Biochemist: What surface of the target, a DUF2283 domain-containing protein, does this nanobody cover? These are the sequences, numbered sequentially along each chain rather than by an antibody scheme.

Target: MEKDVTIWFDEEGDYLEVIFEHKKGYFKETENDAIMEKVDEQGNIIGFSVLKVSALKGKQPLSVTLKRQSA

Starting nanobody: QVQLVESGGGLVQPGGSLRLSCVASGFTKFMRFRAKFGWFRQAPGKEREGLSLISYASGRTTSYSDSVKGRFTISRDNAKNTVYLQMNSLKPEDTAVYYCVALLPLFGEKYEYWGQGTQVTVSS

The predicted pose of the binder on its target:
């Protein structure tokens, strides 16, 4: 199975997308209004997205923690 | 559930003006911020024509269709979740059903949401 993570940035939309698996799922809101998760039918996170990425640039680096499942 | 409801259509004489409204409901804050809203129309016997889109977040608009450029103006009021189409200098060829549309690109998919449409008739 492919374990590559796809990350792309829509500059015009100020929108970052991170995709772990390219399969069907549904959108799940998080506690952060700027973050949406994509989950499969079993609730596993298969991607997430971030809005207003430029607003996060302040004095701190933008950071994203990627967790890779290993058996 | 996502819903787009158009209003403001009707009968108007050539040279007249109308303002269409589209109220969006059922969109989460995330969906609204990511989406572009806008207007399409379809005249009898013709293909649908895209008029313009406006970004909820930035207010940036796409180019207008050549057939309406200079006469129609898209705008939005985010506090009311409403998108407007100001139509000036109306011509008989503007007679069509006007549809509010939301385009939402997420995770490699492009979701489209359409209203039921509102009739605009330009005739003397």
């Amino acid at each position: 199975m492919e374990k590559d993570v796809t990350i792309w940035f829509d500059e015009e939309g100020d929108y970052l997308e991170v995709i772990f698996e390219h399969k069907k799922g549904y959108f799940k809101e998080t506690e952060n209004d700027a973050i949406m998760e994509k989950v499969d039918e079993q609730g596993n996170i298969i991607g997430f997205s971030v809005l207003k990425v430029s607003a996060l640039k302040g004095k701190q680096p933008l950071s994203v923690t990627l967790k890779r499942q290993s058996a | 559930q996502v819903q787009l409801v158009e209003s403001g259509g009707g009968l108007v004489q050539p040279g007249g003006s109308l303002r269409l409204s589209c109220v969006a409901s059922g969109f989460t804050k995330f969906m609204r911020f990511r989406a572009k809203f806008g207007w399409f129309r379809q005249a009898p016997g013709k293909e649908r024509e895209g008029l313009s889109l406006i970004s909820y977040a930035s207010g940036r608009t796409t180019s207008y269709s050549d057939s309406v450029k200079g006469r129609f103006t898209i705008s939005r009021d985010n506090a009311k979740n409403t998108v407007y189409l100001q139509m000036n200098s109306l011509k008989p060829e503007d007679t069509a059903v006007y549809y509010c549309v939301a385009l939402l690109p997420l995770f490699g998919e492009k979701y489209e949401y359409w209203g039921q449409g509102t009739q605009v008739t330009v005739s003397s």

Structural biologist: The site spans strands, neighbouring loops and a short helical turn, mixing aromatic and aliphatic side chains with charged ones. All the structures and binding effects here come from computation, not measurement.

Biochemist: Take the binder's CDR3 first: L to Y at position 106 and F to N at position 107.

Structural biologist: The starting design cannot be placed reliably on the target, so what these residues touch is unknown. Predicted affinity falls. The mutant has no dependable pose either, so contacts cannot explain why.

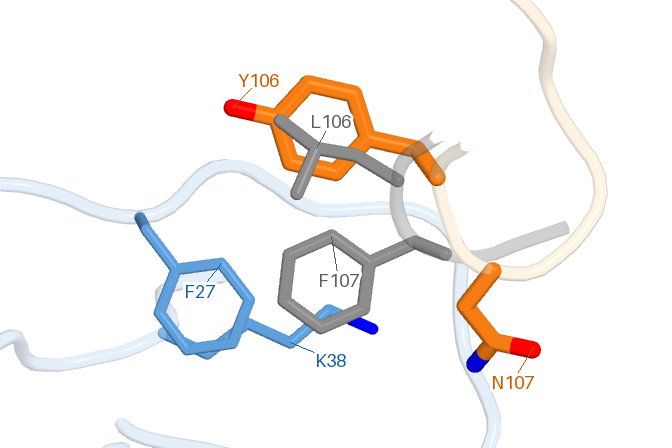
L to Y at position 106 and F to N at position 107 near target F27 and K38, with the old binder laid onto the new pose, old side chains gray, new ones orange and target residues blue. Dashes in these pictures mark polar contacts in a single prediction; the text goes by what most predictions agree on, which may be fewer bonds.

Biochemist: In CDR1, what about F to N at position 30 with R to L at position 34?

Structural biologist: Their original partners are also unknown. This is a poorer predicted binder than the start, and its placement remains uncertain.

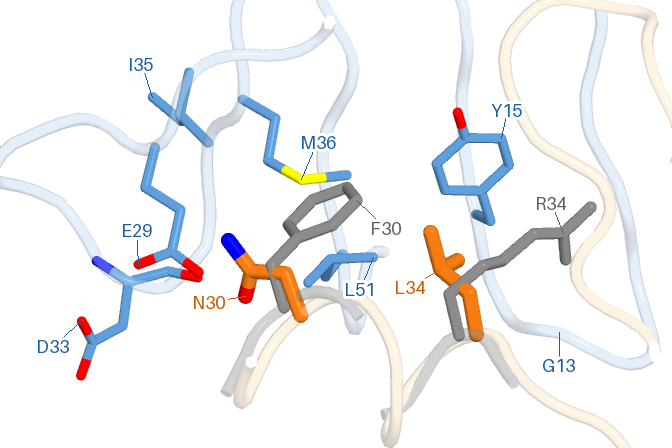
F to N at position 30 and R to L at position 34, with target Y15, M36 and L51.

Biochemist: And F to Y at position 30 with F to Q at position 33?

Structural biologist: Neither phenylalanine has assignable contacts. Computed affinity falls, with no trustworthy structure to suggest a cause.

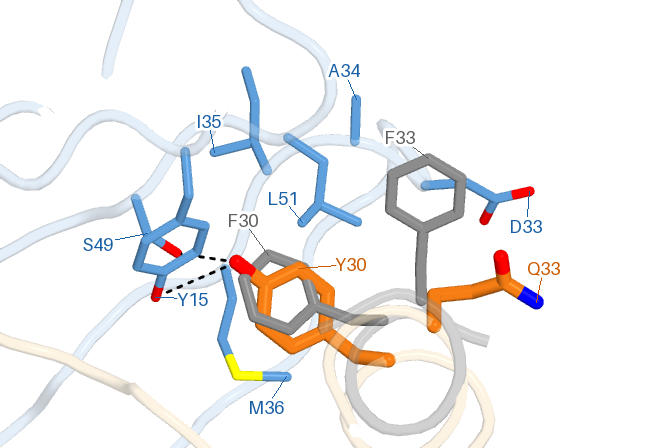
F to Y at position 30 and F to Q at position 33, with target Y15, M36 and L51.

Biochemist: What does T to I at position 61 do?

Structural biologist: That threonine is in CDR2, with unknown partners. Predicted affinity is about unchanged and the pose stays unresolved, so the substitution is not kept.

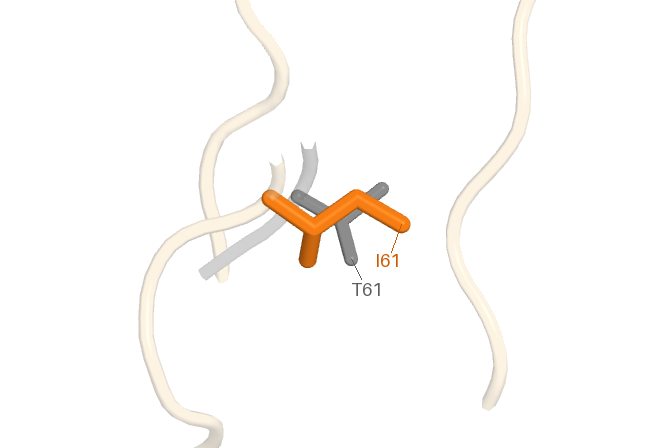
T to I at position 61, with no target residue close enough to draw.

Biochemist: How about R to G at position 34 and L to G at position 106?

Structural biologist: I cannot place either original side chain on the target. The mutant is a poorer predicted binder. Glycines may loosen the loops, but there is no reliable complex to support that idea.

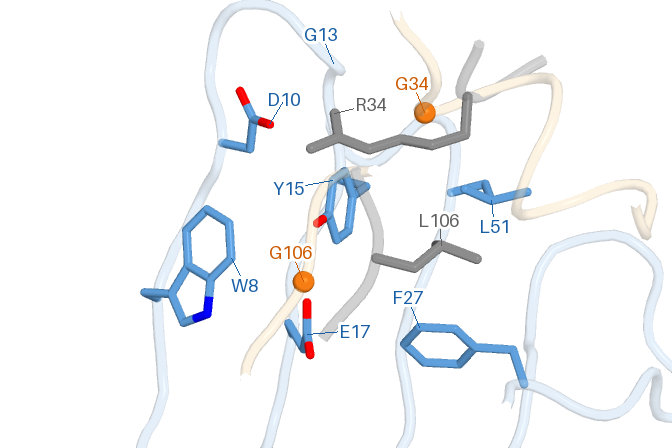
R to G at position 34 and L to G at position 106, with target D10, Y15 and F27.

Biochemist: Suppose we combine F to L at position 33, R to F at position 34 and F to L at position 107.

Structural biologist: The old contacts are undetermined. Modelled affinity falls, and the new contacts are just as unclear.

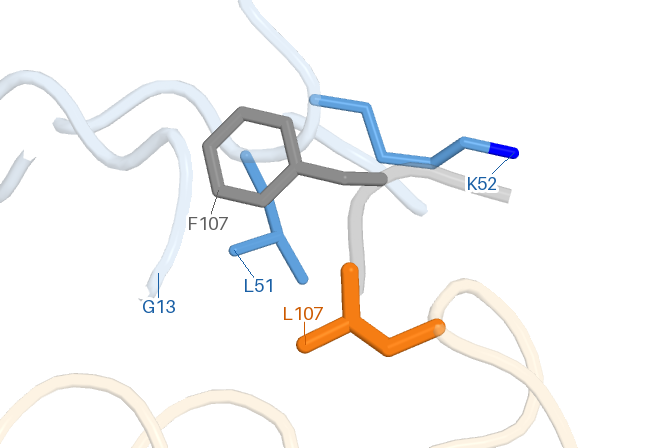
F to L at position 107 near target G13, L51 and K52, with the old binder laid onto the new pose.

Biochemist: What about F to L at position 33, R to I at position 60 and Y to S at position 111?

Structural biologist: That alters one residue in each CDR, none with known partners. It gives a poorer predicted binder, still without a settled pose.

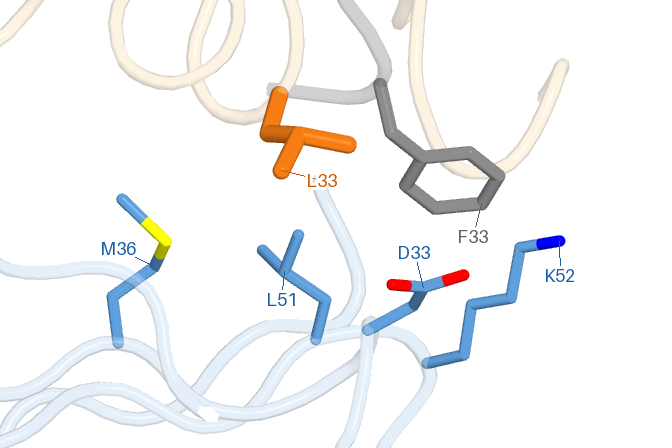
F to L at position 33, with target D33, M36, L51 and K52.

Biochemist: And F to D at position 30, R to N at position 60 and F to N at position 107?

Structural biologist: Again I have no starting contacts to compare. Expected affinity falls. Removing two aromatic rings could cost hydrophobic burial, though the uncertain placement makes that a guess.

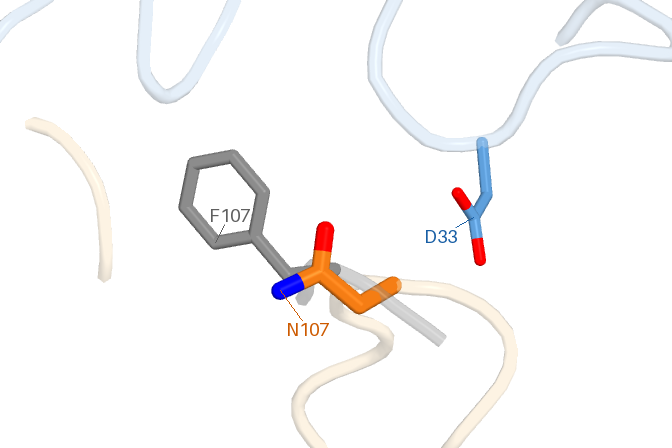
F to N at position 107 near target D33, with the old binder laid onto the new pose.

Biochemist: Within CDR1, what about K to I at position 29, F to G at position 30 and R to L at position 34?

Structural biologist: What those three touch at the start is unresolved. Predicted affinity falls, with no credible pose to interpret. The start remains the running best.

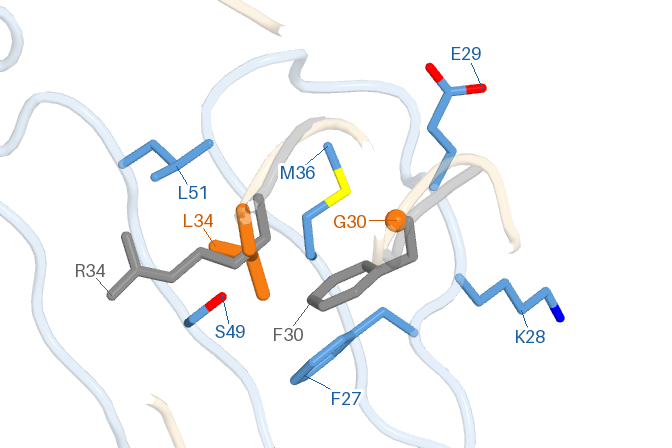
F to G at position 30 and R to L at position 34 near target F27, M36 and L51, with the old binder laid onto the new pose.

Biochemist: What about F to V at position 30 alone?

Structural biologist: Binder F30 has no established partners. The mutant is a better predicted binder and becomes the running best. There is now an interpretable pose, with V30 resting against target Y15, M36 and L51. This hydrophobic patch probably accommodates a compact, branched side chain more easily than a ring. The earlier N, Y, D and G mutants fit that reading, although each carries other substitutions.

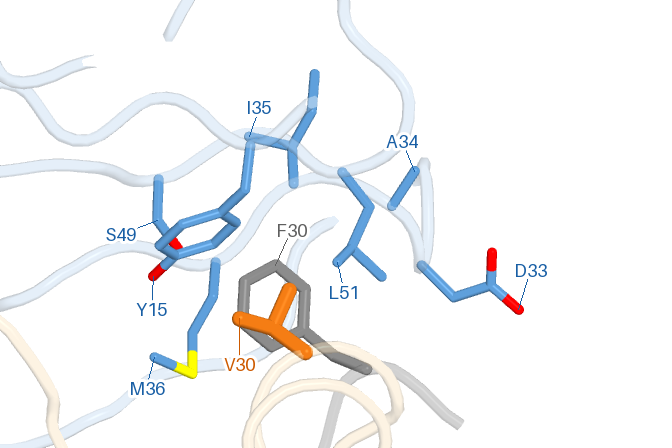
F to V at position 30, with target Y15, M36 and L51.

Biochemist: On that background, what do L to F at position 106 and E to D at position 112 do?

Structural biologist: In CDR3, L106 lies against target F27 and M36, while E112 has no consistent partner. Predicted affinity rises, and both are kept. F106 meets target Y15 and F27, and D112 makes no lasting contact.

The pose also shifts. Binder K29 gains a hydrogen bond to the backbone of target D33 and trades packing against D33 and L51 for M36. Binder F33 reaches target D14, and binder T28 leaves target M36. A ring meeting two target aromatics may help, but I cannot separate that from the other substitution or the shift.

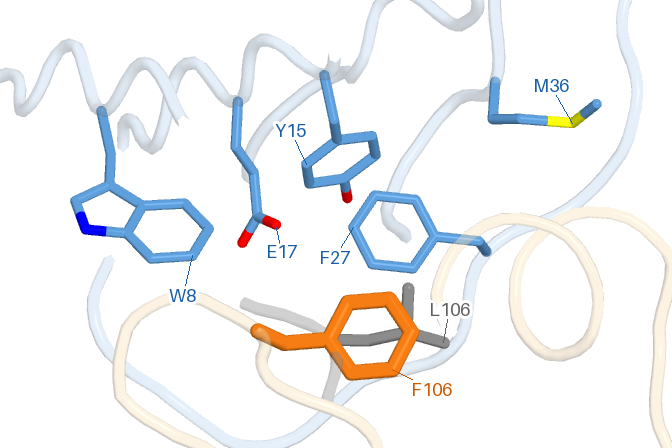
L to F at position 106, with target Y15, F27 and M36.

Biochemist: Then V to I at position 30, S to T at position 58 and G to I at position 108?

Structural biologist: In the running best, V30 touches only target M36, and neither S58 nor G108 engages steadily. This is a better predicted binder, so all three carry forward. I30 reaches target Y15, F27, M36 and L51. T58, in CDR2, hydrogen-bonds to the backbone of target E12 and rests on G13, while I108 meets target H22.

Elsewhere, binder R60 gains a salt bridge with target E11 and contact with E12, and binder E109 meets target K24. Binder K29 loses target M36. The larger side chains seem to fill out the interface, though none can take sole credit.

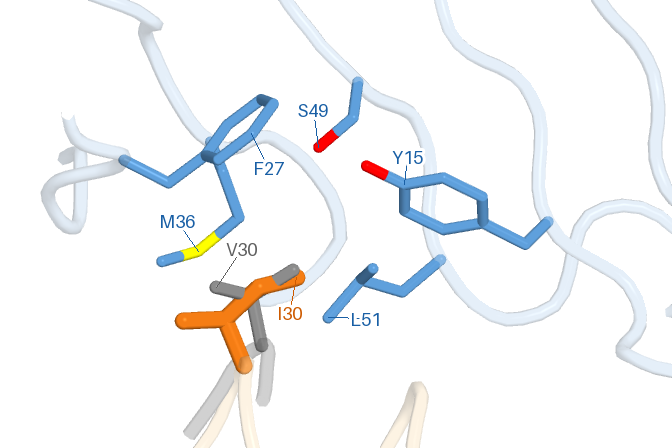
V to I at position 30, with target Y15, F27, M36 and L51.

Biochemist: What follows from F to Y at position 37 and P to R at position 105?

Structural biologist: F37, in CDR1, has no persistent target contact, and P105, in CDR3, only grazes target W8. Computed affinity rises, making this the running best. Yet Y37 is equally unengaged, and R105 still just brushes W8. Binder I108 gains target K23, while binder K29 loses a salt bridge with target D33 and binder F106 loses target Y15. These contacts do not explain the gain.

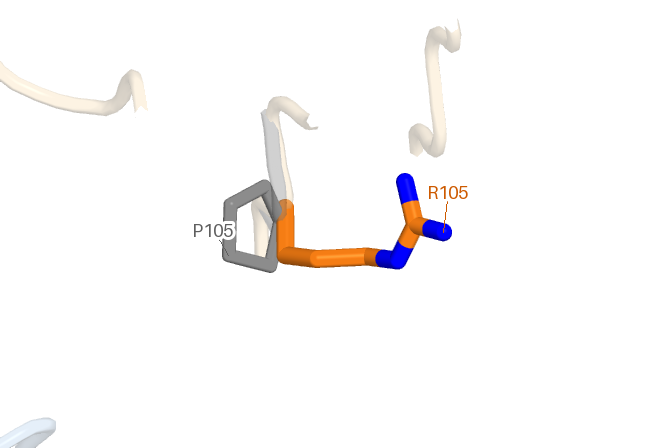
P to R at position 105, with no target residue close enough to draw.

Biochemist: How about F to Y at position 33?

Structural biologist: Binder F33 nestles against target D14, Y15, L51 and K52. Predicted affinity holds about level, so phenylalanine stays. Tyrosine keeps those partners and adds hydrogen bonds to the backbones of D14 and K52. Those bonds may merely repay the cost of taking the hydroxyl out of water.

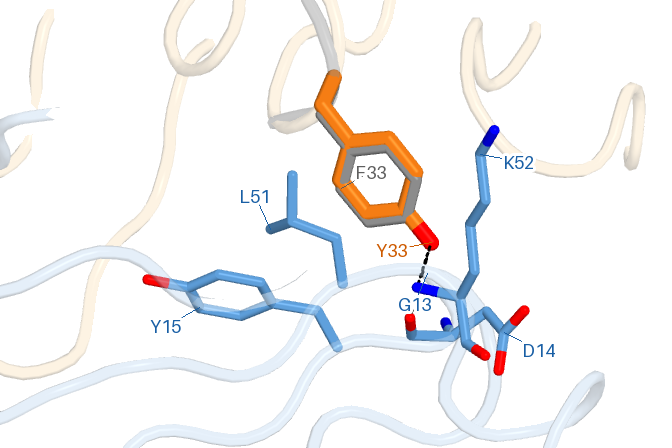
F to Y at position 33, with target D14, Y15, L51 and K52.

Biochemist: And F to L at position 33 with R to W at position 105?

Structural biologist: F33 has those same partners, and R105 skims target W8. The result is a poorer predicted binder than the running best. L33 keeps target L51 and K52 but loses D14 and Y15, and W105 hardly reaches W8. Binder K29 loses its hydrogen bond to target D33, although binder K36 gains a salt bridge with target D10 and binder F106 regains target Y15. Leucine probably cannot span the surface a ring covers, but position 105 may contribute too.

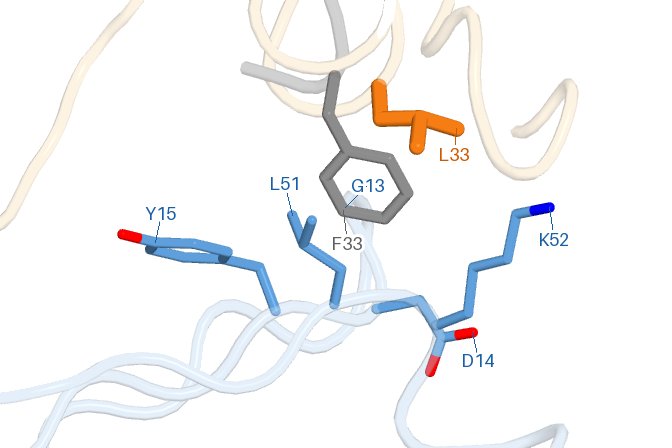
F to L at position 33, with target D14, Y15, L51 and K52.

Biochemist: What does R to L at position 34 do by itself?

Structural biologist: Binder R34 forms a salt bridge with target D10 and leans on Y15. Modelled affinity falls, so arginine stays. Leucine still touches Y15 but cannot pair with the acid. Binder F33 also loses target Y15, and binder T58 loses target G13.

New salt bridges join binder K29 to target D33 and binder K36 to target D10, and binder S55 hydrogen-bonds to the backbone of target E12. Apparently these do not replace arginine's combination of reach, packing and charge.

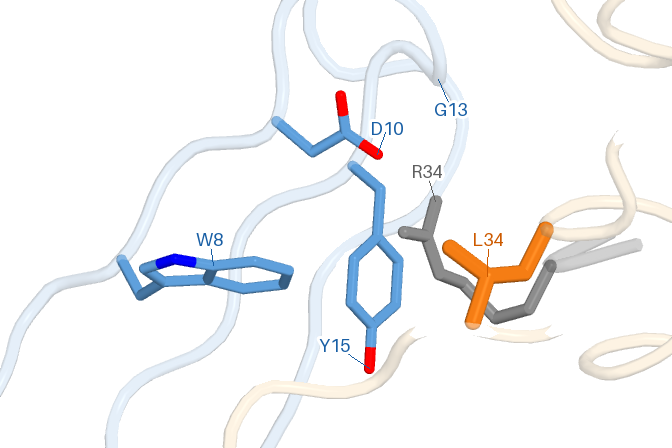
R to L at position 34, with target W8, D10, G13 and Y15.

Biochemist: What about I to Y at position 30 with E to K at position 109?

Structural biologist: Here I30 sits against target F27, M36 and L51. E109, in CDR3, touches target K24, hydrogen-bonds to the backbone of G25 and forms a salt bridge with K38. Predicted affinity falls sharply, and neither substitution is kept.

Y30 retains the packing and adds hydrogen bonds to target Y15 and S49, but K109 has no stable partner. Binder F33 loses target Y15, and binder I108 loses target K23. Placing a positive charge beside target lysines is a likely cause, though the bulkier ring at position 30 may share the blame.

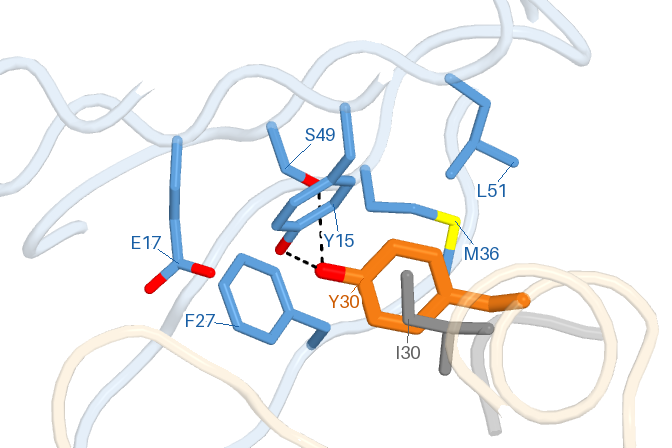
I to Y at position 30, with target Y15, F27, M36, S49 and L51.

Biochemist: Which design comes out best overall?

Structural biologist: The one carrying I30, Y37, T58, R105, F106, I108 and D112. It is a far better predicted binder than the start, with a confidently modelled interface.

Its sequence: QVQLVESGGGLVQPGGSLRLSCVASGFTKIMRFRAKYGWFRQAPGKEREGLSLISYATGRTTSYSDSVKGRFTISRDNAKNTVYLQMNSLKPEDTAVYYCVALLRFFIEKYDYWGQGTQVTVSS

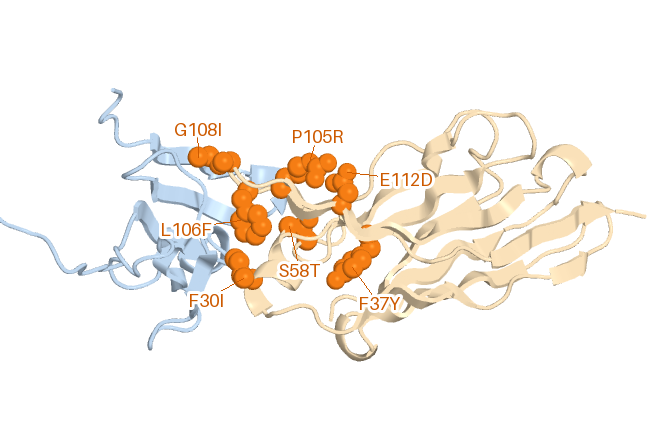
The whole final complex, with the target pale blue, the binder pale orange and side chains that differ from the start as orange spheres.

Biochemist: So what does this target want from a binder?

Structural biologist: The predictions favor hydrophobic packing supported by complementary charges. Binder position 30 suits a branched aliphatic side chain against target F27, M36 and L51. Position 33 suits an aromatic ring, F or Y, across target D14, Y15, L51 and K52. In CDR3, the favored design puts F106 on target F27 and I108 on target H22 and K23. Binder F107 covers target T6, W8, I19 and H22, with a backbone hydrogen bond to E17, though no mutant tests it alone.

For charge, binder R34, K36 and R60 pair with target D10, E12 and E11 respectively, and acidic binder E109 pairs with target K38. Binder K29 and T58 add hydrogen bonds to the target backbone.

The predictions argue against phenylalanine at position 30 and against trading the arginine at 34 for leucine. Less directly, since the evidence comes from combined substitutions, they discourage polar residues or glycine at 30, losing the rings at 33 and 107, and a positive charge at 109.